# A nanobody against a RelE/ParE family toxin

The target is the RelE/ParE family toxin of a toxin-antitoxin system from Arcobacteraceae.

Target sequence: MIITLHAAKRFLERVIGKTEFTNKDLELANAYLTKVLKNVVPTSVAKSFALPGFENQFYVVHKHNAIITIIPKRD

Starting nanobody, numbered sequentially along the chain: QVQLQESGGGLVQPGGSLRLSCAASGTSISNNVLGWYRQAPGKERELVASILMGDYTSYAESVEGRFTISRDNVKNTLYLQMNSLKPEDTAMYYCRDFNRNSWGQGTQVTVSS

Here is the predicted structure of the unmutated complex.
């Protein structure tokens, strides 16, 4: 999985709740997302899947092998 | 059910140190995103430090270099080592498990001469 800059930013903003973040924060978010998504095999059928470890809170949106963004689950 | 219990707060003089603990029960925290927040009287709760699996740590600018977040997976406990404490660090400190969106009840830290 390839983690886009946009997805790393959305992780920090939406999951962690940081409104200000550094380039180091973005690198840490990228490393974290890369690690938790390493065994996920994207499918052509679904455009999103639950973020591992946050299954009741967030979805990951992908296009092919790229993670595009992270969006909150709506109940 | 996941329960988080903070401890280690107290009264300390400026320049002193405290180590906060957050003991988790009901589930393992070893792979979770965790953090410490604080809330001073009349202010909003703010994120102080977070830890993203392993060594991935981040801090608020106001505490960078003075506070250290860590976790002990064997004891299922999150820590906050607070050094060089200042009066402005006075607050109720809360731990949070972001994956479970669960909070502890808080431990008071008071920095005063």
């Amino acid at each position: 999985m390839i983690i886009t800059l946009h997805a790393a930013k959305r992780f920090l903003e939406r999951v962690i709740g940081k409104t200000e973040f550094t380039n180091k924060d973005l690198e840490l978010a990228n490393a974290y997302l890369t690690k938790v998504l390493k065994n996920v095999v994207p499918t052509s059928v679904a455009k999103s899947f639950a973020l591992p470890g946050f299954e009741n809170q967030f979805y990951v949106v992908h296009k092919h092998n790229a993670i595009i963004t992270i969006i909150p689950k709506r109940d | 059910q996941v329960q988080l219990q903070e401890s280690g707060g107290g009264l300390v003089q400026p320049g002193g140190s405290l180590r906060l603990s957050c003991a988790a029960s009901g589930t393992s925290i070893s792979n979770n995103v965790l953090g410490w927040y604080r809330q001073a009287p009349g202010k909003e709760r703010e994120l102080v430090a977070s830890i993203l699996m392993g060594d991935y740590t981040s801090y608020a600018e106001s505490v960078e270099g003075r506070f250290t977040i860590s976790r002990d997976n064997v004891k299922n406990t999150l820590y906050l080592q607070m050094n060089s404490l200042k009066p402005e660090d006075t607050a109720m400190y809360y731990c949070r498990d972001f994956n479970r969106n669960s909070w502890g009840q808080g431990t008071q830290v008071t920095v005063s001469s």

Every structure and every effect on binding described here comes from computational prediction, not measurement.

## CDR2 and CDR3 against the target's helices

If the L52F, Y56F, R96L, F98L mutant were built, would it outbind the parent sequence, meaning the best design so far?

Probably not; it is predicted to fall short. In CDR2, F52 trades target F11 for L28, and F56 loses target Y32. In CDR3, L96 gives up a faint touch on target I16, while L98 keeps the old contacts. Binder S58 and Y59 gain hydrogen bonds to target K18, apparently without compensating.

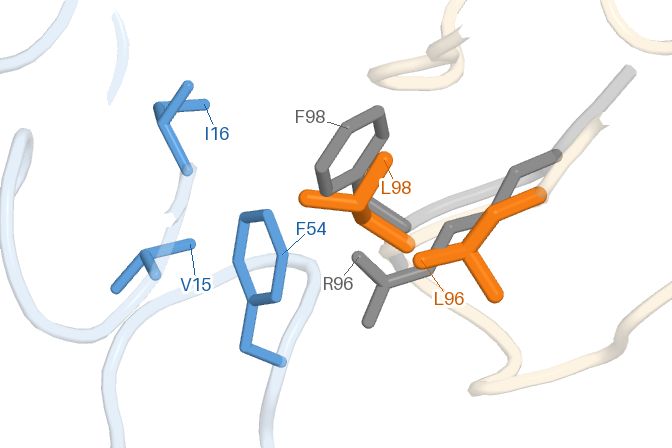
F98L and R96L near target V15, I16 and F54, with old side chains gray, new ones orange and target residues blue. Dashes in these pictures mark polar contacts in a single prediction; the discussion ignores those that don't recur across predictions.

Is Y56V with S58N a good or bad idea for binding?

A bad one: predicted binding drops sharply. In the parent sequence, Y56 lies against target L28, A31 and Y32, and S58 hydrogen-bonds to target D25. The mutant has no reliable placement, so which CDR2 mutation matters is unclear.

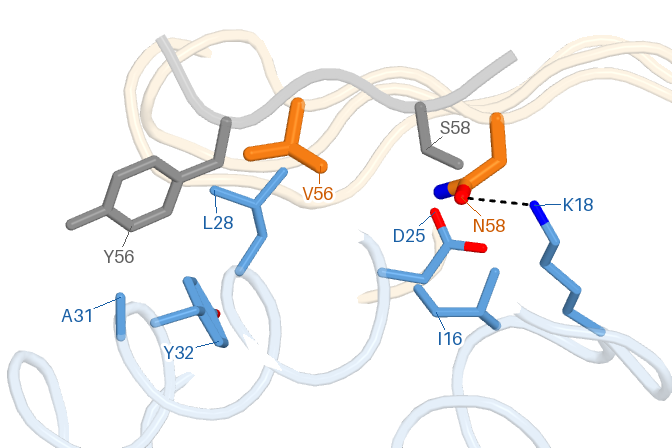
Y56V and S58N near target D25, L28, A31 and Y32.

How would you characterise the binding outcome of L52F with S58Q?

Impaired binding is predicted. Binder F52 keeps target F11 and Y32 and adds I16. Binder Q58 preserves the hydrogen bond to target D25 and packs against K18 and D25. These contacts do not explain the decline.

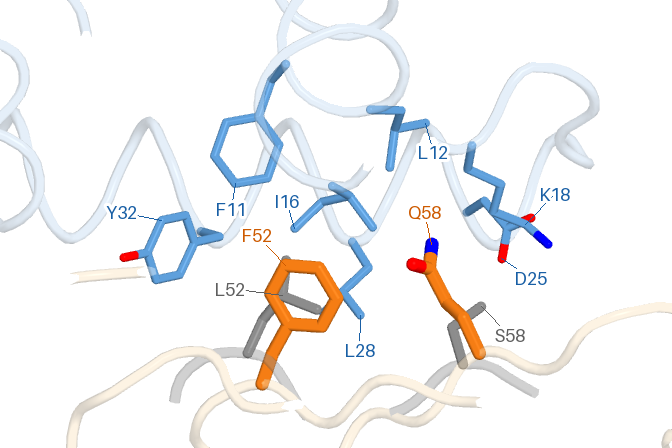
L52F and S58Q near target F11, I16, K18, D25 and Y32.

## The hydrophobic patch around target Y32

Would a mutant carrying V33I and R100L beat the parent sequence?

Probably not; they are predicted to be even. In CDR1, V33 touches target Y32 and F54, and the larger isoleucine also reaches F11 and I16. Binder Y56 loses target Y32, however, and binder position 100 only grazes target Q57 either way.

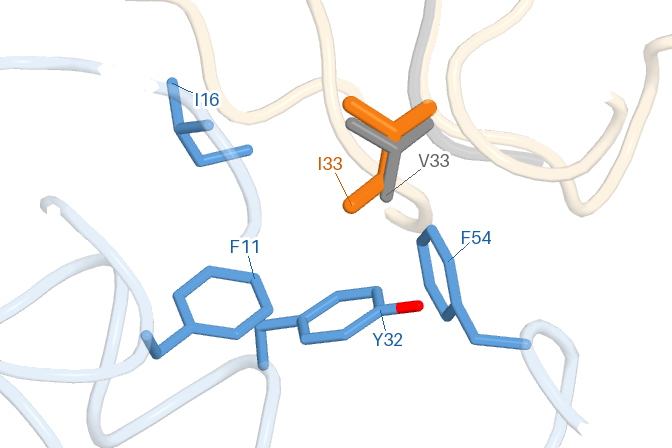
V33I among target F11, I16, Y32 and F54.

What about V33H, S58H, R96S and R100Q: good idea or bad?

Bad, with a steep fall in predicted binding and no dependable bound structure. Binder R96 and R100 had only marginal contacts, whereas S58 bonded to target D25 and V33 rested on target Y32 and F54. Polar histidine may suit that aromatic patch poorly, though its effect is not isolated.

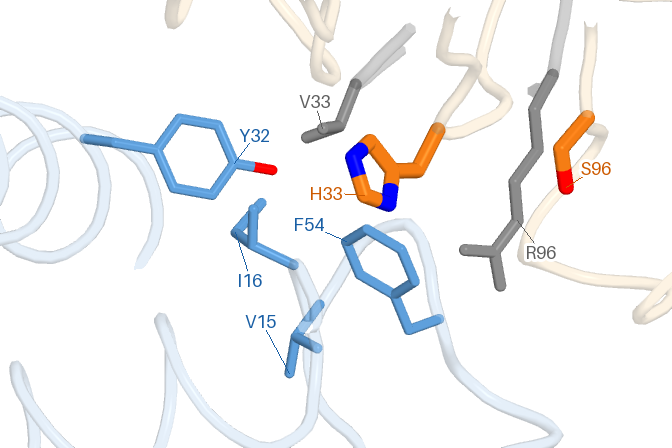
V33H and R96S near target V15, I16, Y32 and F54.

What is the binding outcome of L52I with F98G?

Binding is predicted to be about unchanged. Binder I52 keeps target Y32 and exchanges F11 for I16 and L28. G98 loses the packing on target I16 but retains its backbone hydrogen bond to Q57. Other CDR2 contacts shift too, but the ring of binder F98 appears dispensable.

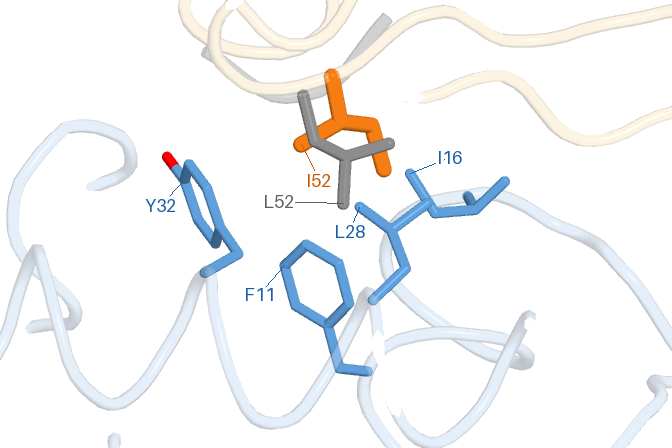
L52I among target F11, I16, L28 and Y32.

## CDR3 and the target loop around F54

Assuming M53F and N99V were made together, would binding improve?

Probably not; it is predicted to be far weaker, and the mutant cannot be placed with confidence. Binder M53 lay against target Y32 and K35. Binder N99 packed on target F54 and hydrogen-bonded to the G53 backbone. Valine's side chain cannot make that bond, a plausible contributor.

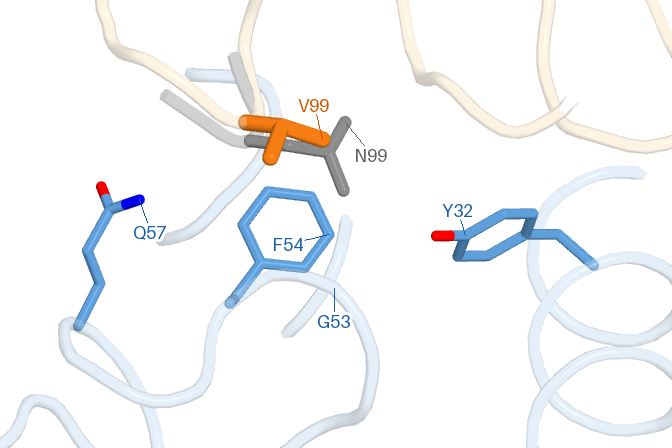
N99V near target Y32, G53, F54 and Q57.

Is pairing Y56S with F98R a good or bad idea?

A good one: predicted affinity rises, and this becomes the parent sequence. Binder R98 leaves target I16 to pack on V15, F54 and F58, adding side-chain hydrogen bonds to Q57 and the backbones of R14 and V15. Arginine suits such a site, with a stem for packing and a tip that donates bonds to carbonyls.

Binder S56 keeps only target L28, while binder S58 and Y59 gain bonds to target K18 and N101 meets target Q57. Either mutation could be responsible.

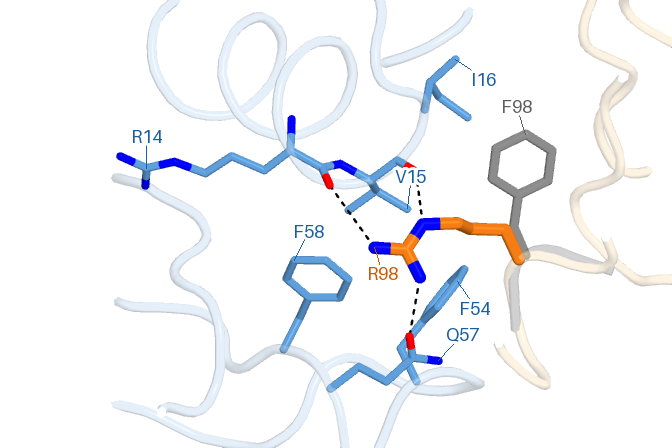
F98R among target R14, V15, I16, F54, Q57 and F58.

How does binding fare with N99W and N101H?

It is predicted to be severely impaired, with no trustworthy arrangement of the complex. Both CDR3 asparagines contacted target Q57, and N99 also engaged target G53 and F54. Tryptophan may be too bulky to reproduce that fit, although N101H could contribute.

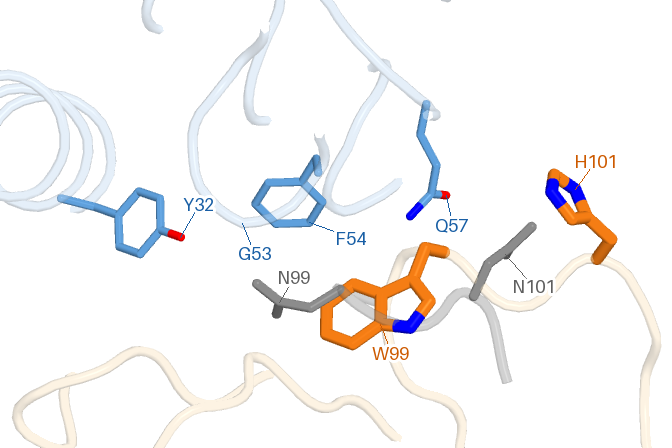
N99W and N101H laid onto the parent sequence's pose, near target G53, F54 and Q57.

If M53P and R98I were built in, would the mutant outbind the parent sequence?

Most likely yes, by prediction, and both mutations carry forward. Binder P53 keeps target Y32 but releases K35 and V36. I98 exchanges arginine's side-chain network for hydrophobic packing on target V15 and I16. Meanwhile binder R96 bonds to the target V15 backbone and L52 gains target L28, so other residues may make up for the losses.

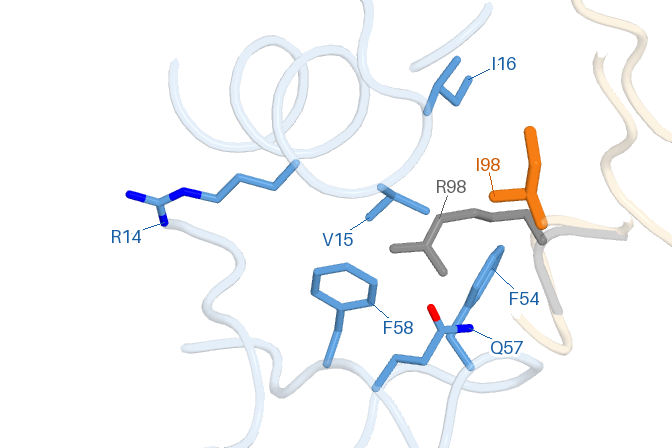
R98I among target R14, V15, I16, F54, Q57 and F58.

## Binder positions 52 and 101

L52W with N101S: good or bad for binding?

Bad; predicted binding falls a long way. Binder L52 touched target L28 and Y32, and tryptophan adds F11, L12, I16 and A29. But S101 nearly loses target Q57, and binder L47, S56 and Y59 lose contacts with target I16, L28 and K18, respectively. Despite new hydrogen bonds elsewhere, the binder may be seated less well.

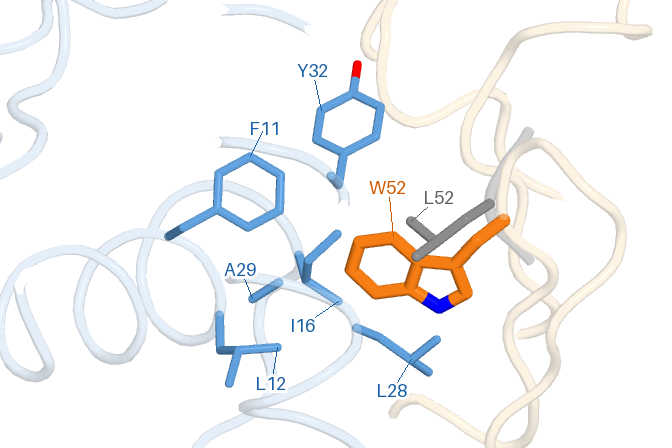
L52W among target F11, L12, I16, L28, A29 and Y32.

How would you describe binding after L52I and N101Y?

Greatly impaired, according to a prediction that yields no convincing complex. The replaced residues packed on target L28 and Y32, and on Q57, respectively. L52I was tolerated alongside F98G, so suspicion falls on the bulky Y101, although the parent sequence has since changed.

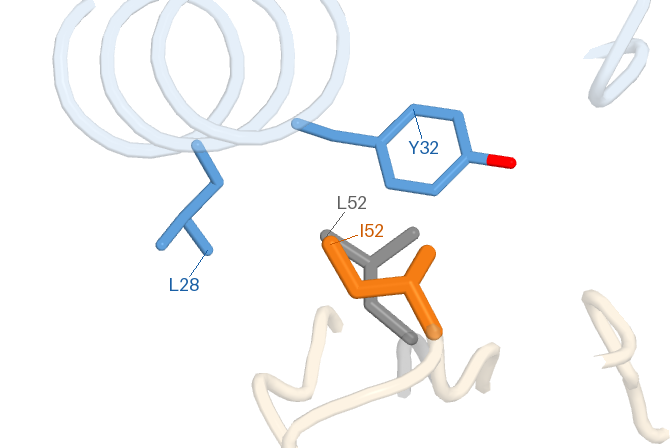
L52I beside target L28 and Y32.

## Around target V15 and I16

Would S28I with I98R beat the parent sequence?

Probably not; the prediction is a tie. Position 28 in CDR1 makes no lasting contact either way. Binder R98 regains target F54 and F58 and bonds to the V15 backbone, while binder R96 loses its own bond there. The two arginines seem to be alternative donors to the same site.

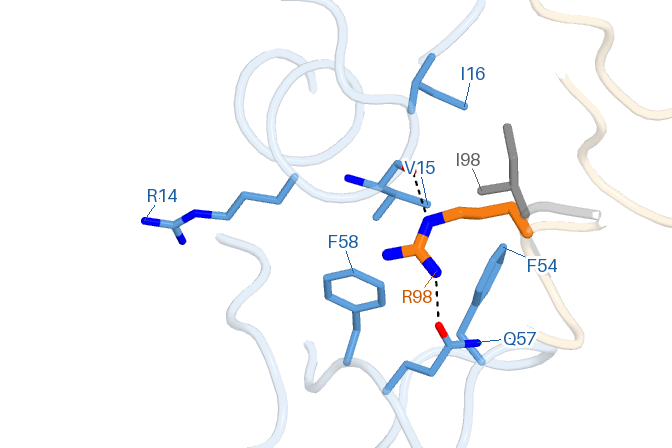
I98R near target V15, I16, F54, Q57 and F58.

Is combining S28I, V33I, S58I and I98R a good or bad idea?

A good one: predicted affinity rises, and all four enter the parent sequence. I28 stays out of contact, I33 adds target F11, and R98 bonds to the target R14 and V15 backbones. I58 trades hydrogen bonds with target K18 and D25 for packing on I16. Binder S50 also meets target I16, and framework E61 forms a salt bridge with target K18, though close to the like-charged D25.

S28I and I98R together were neutral, which points to V33I, S58I or both, perhaps through better burial of the hydrophobic patch.

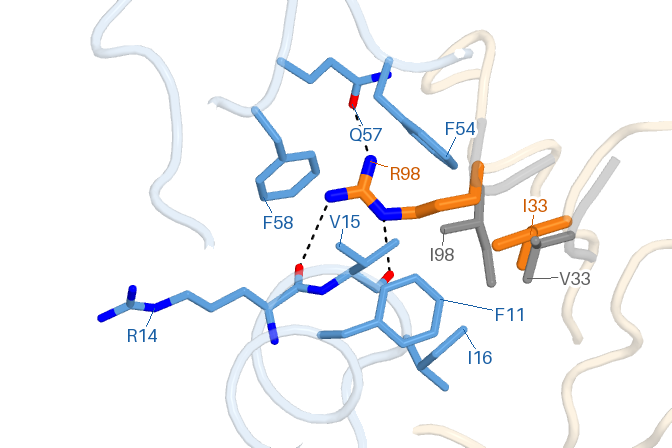
I98R and V33I among target F11, R14, V15, I16, F54 and Q57.

What happens to binding with T57V, I58E, Y59T and R98Q?

It is predicted to be heavily impaired, and no reliable pose emerges. Binder T57 only brushed target L28, and Y59 bonded to target K18 through its backbone. Likelier causes are E58, which brings charge where isoleucine covered target I16, and Q98, which lacks arginine's reach.

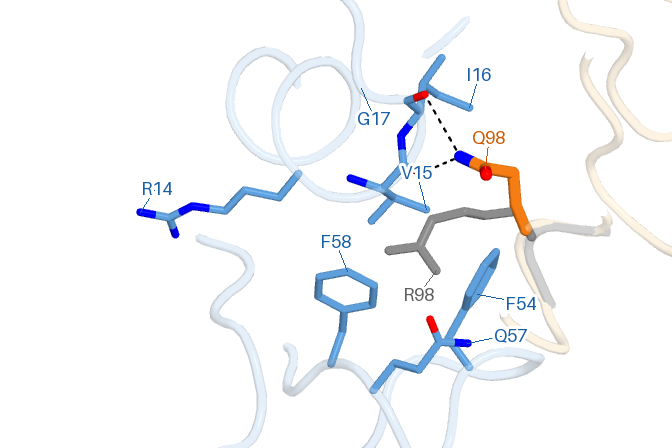
R98Q near target R14, V15, F54, Q57 and F58.

## From target L28 to F54

If S56L and Y59E were made, would the mutant bind better than the parent sequence?

Probably not; they are expected to be level. Binder L56 rests on target L28 as serine did. E59 keeps the bond to target K18, which uses the binder's backbone and so need not depend on tyrosine.

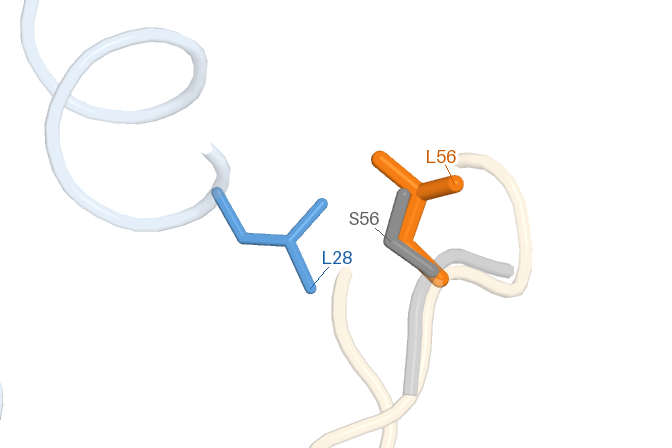
S56L beside target L28.

Is I33R with S56Y good or bad for binding?

Bad: predicted binding plunges, leaving the placement uncertain. Binder I33 sat among target F11, I16, Y32 and F54, where burying a charge should be costly. Tyrosine at binder position 56 fitted against target L28 in the starting design, making I33R the stronger suspect.

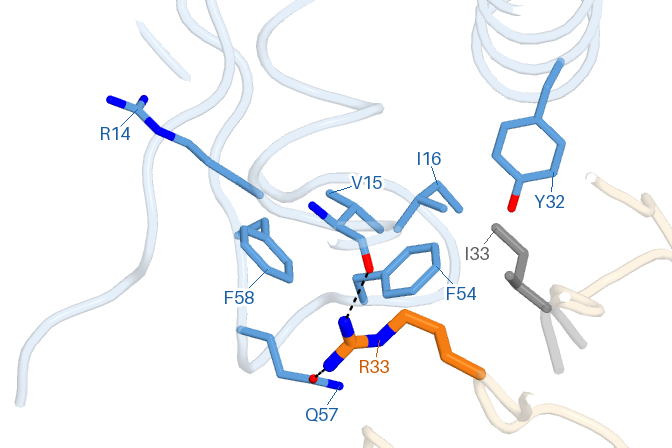
I33R near target V15, I16, Y32 and F54.

How would you characterise the effect of L52Y with S56R?

Predicted binding is essentially unchanged. Binder Y52 replaces leucine's light contacts with packing on target F11, L28 and Y32, and R56 still meets target L28. Binder I33 loses target F54 and S50 loses target I16, possibly cancelling any gain.

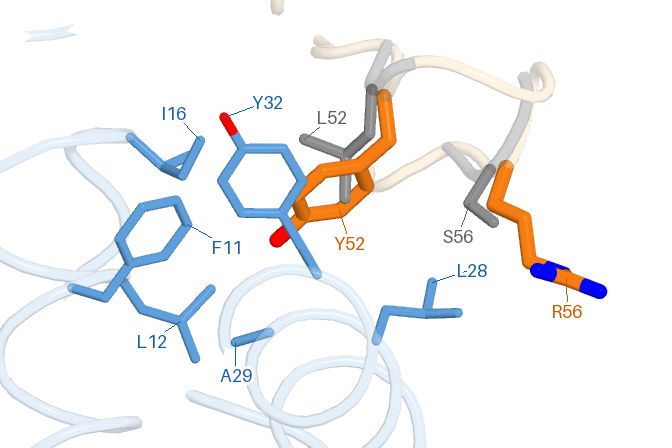
L52Y and S56R near target F11, I16, L28 and Y32.

Would a mutant with I33F, S50K, R98F and N101G outbind the parent sequence?

Probably not; it is predicted to fall far short, with no credible bound structure. F33 may crowd the hydrophobic patch, and K50 puts charge where serine met target I16. F98 cannot make arginine's side-chain bonds, and G101 has no side chain to offer target Q57. These effects cannot be separated.

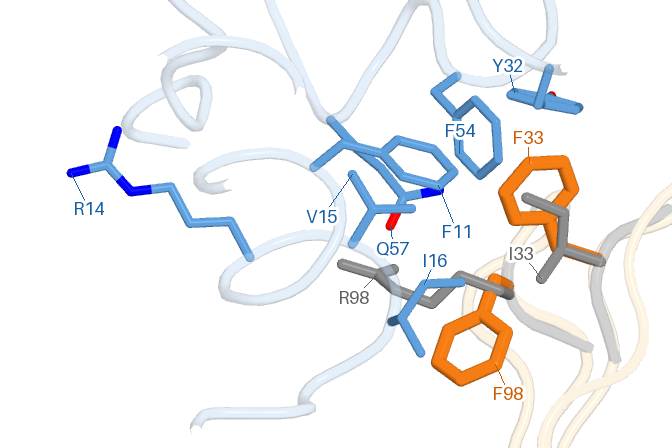
R98F and I33F laid onto the parent sequence's pose, near target F11, V15, I16, Y32, F54 and Q57.

## What this target wants from a binder

The best design carries S28I, V33I, M53P, Y56S, S58I and F98R. Its interface is confidently modelled, and it is predicted to bind far better than the starting nanobody.

Final sequence: QVQLQESGGGLVQPGGSLRLSCAASGTIISNNILGWYRQAPGKERELVASILPGDSTIYAESVEGRFTISRDNVKNTLYLQMNSLKPEDTAMYYCRDRNRNSWGQGTQVTVSS

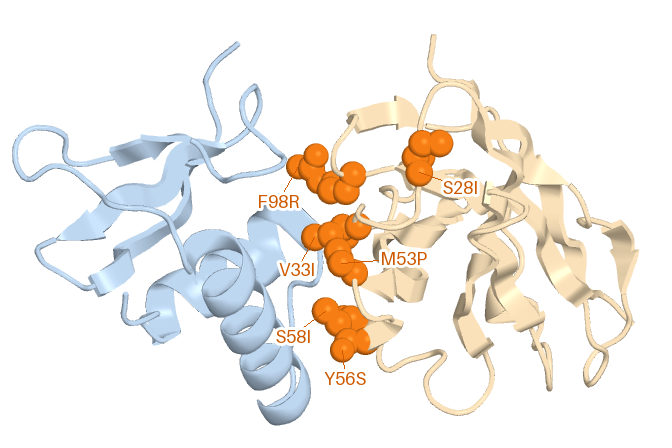
The final complex, with the target pale blue, the binder pale orange and side chains that differ from the start as orange spheres.

The predictions favor a binder that covers target F11, I16, Y32 and F54 with moderately sized hydrophobic side chains. Valine or isoleucine suits binder position 33, while binder L47, S50 and I58 surround target I16. Framework Y37 bonds to that residue's backbone, and binder Y59 and E61 hold target K18.

In CDR3, they favor keeping N99 against target G53 and F54, and N101 against target Q57. Every mutant altering either asparagine fares far worse, though always with other mutations present. Binder position 98 does well with arginine, or with isoleucine when R96 supplies the bond to target V15. In CDR2, position 56 accepts serine, leucine or arginine against target L28.

The predictions argue against histidine, arginine or phenylalanine at binder position 33 and against charge at 50 or 58, although this is inferred from combined mutations. No mutant with an aromatic residue at binder position 52 improves predicted binding, even when the ring touches more of the target, so added contact is best judged by what happens across the whole interface.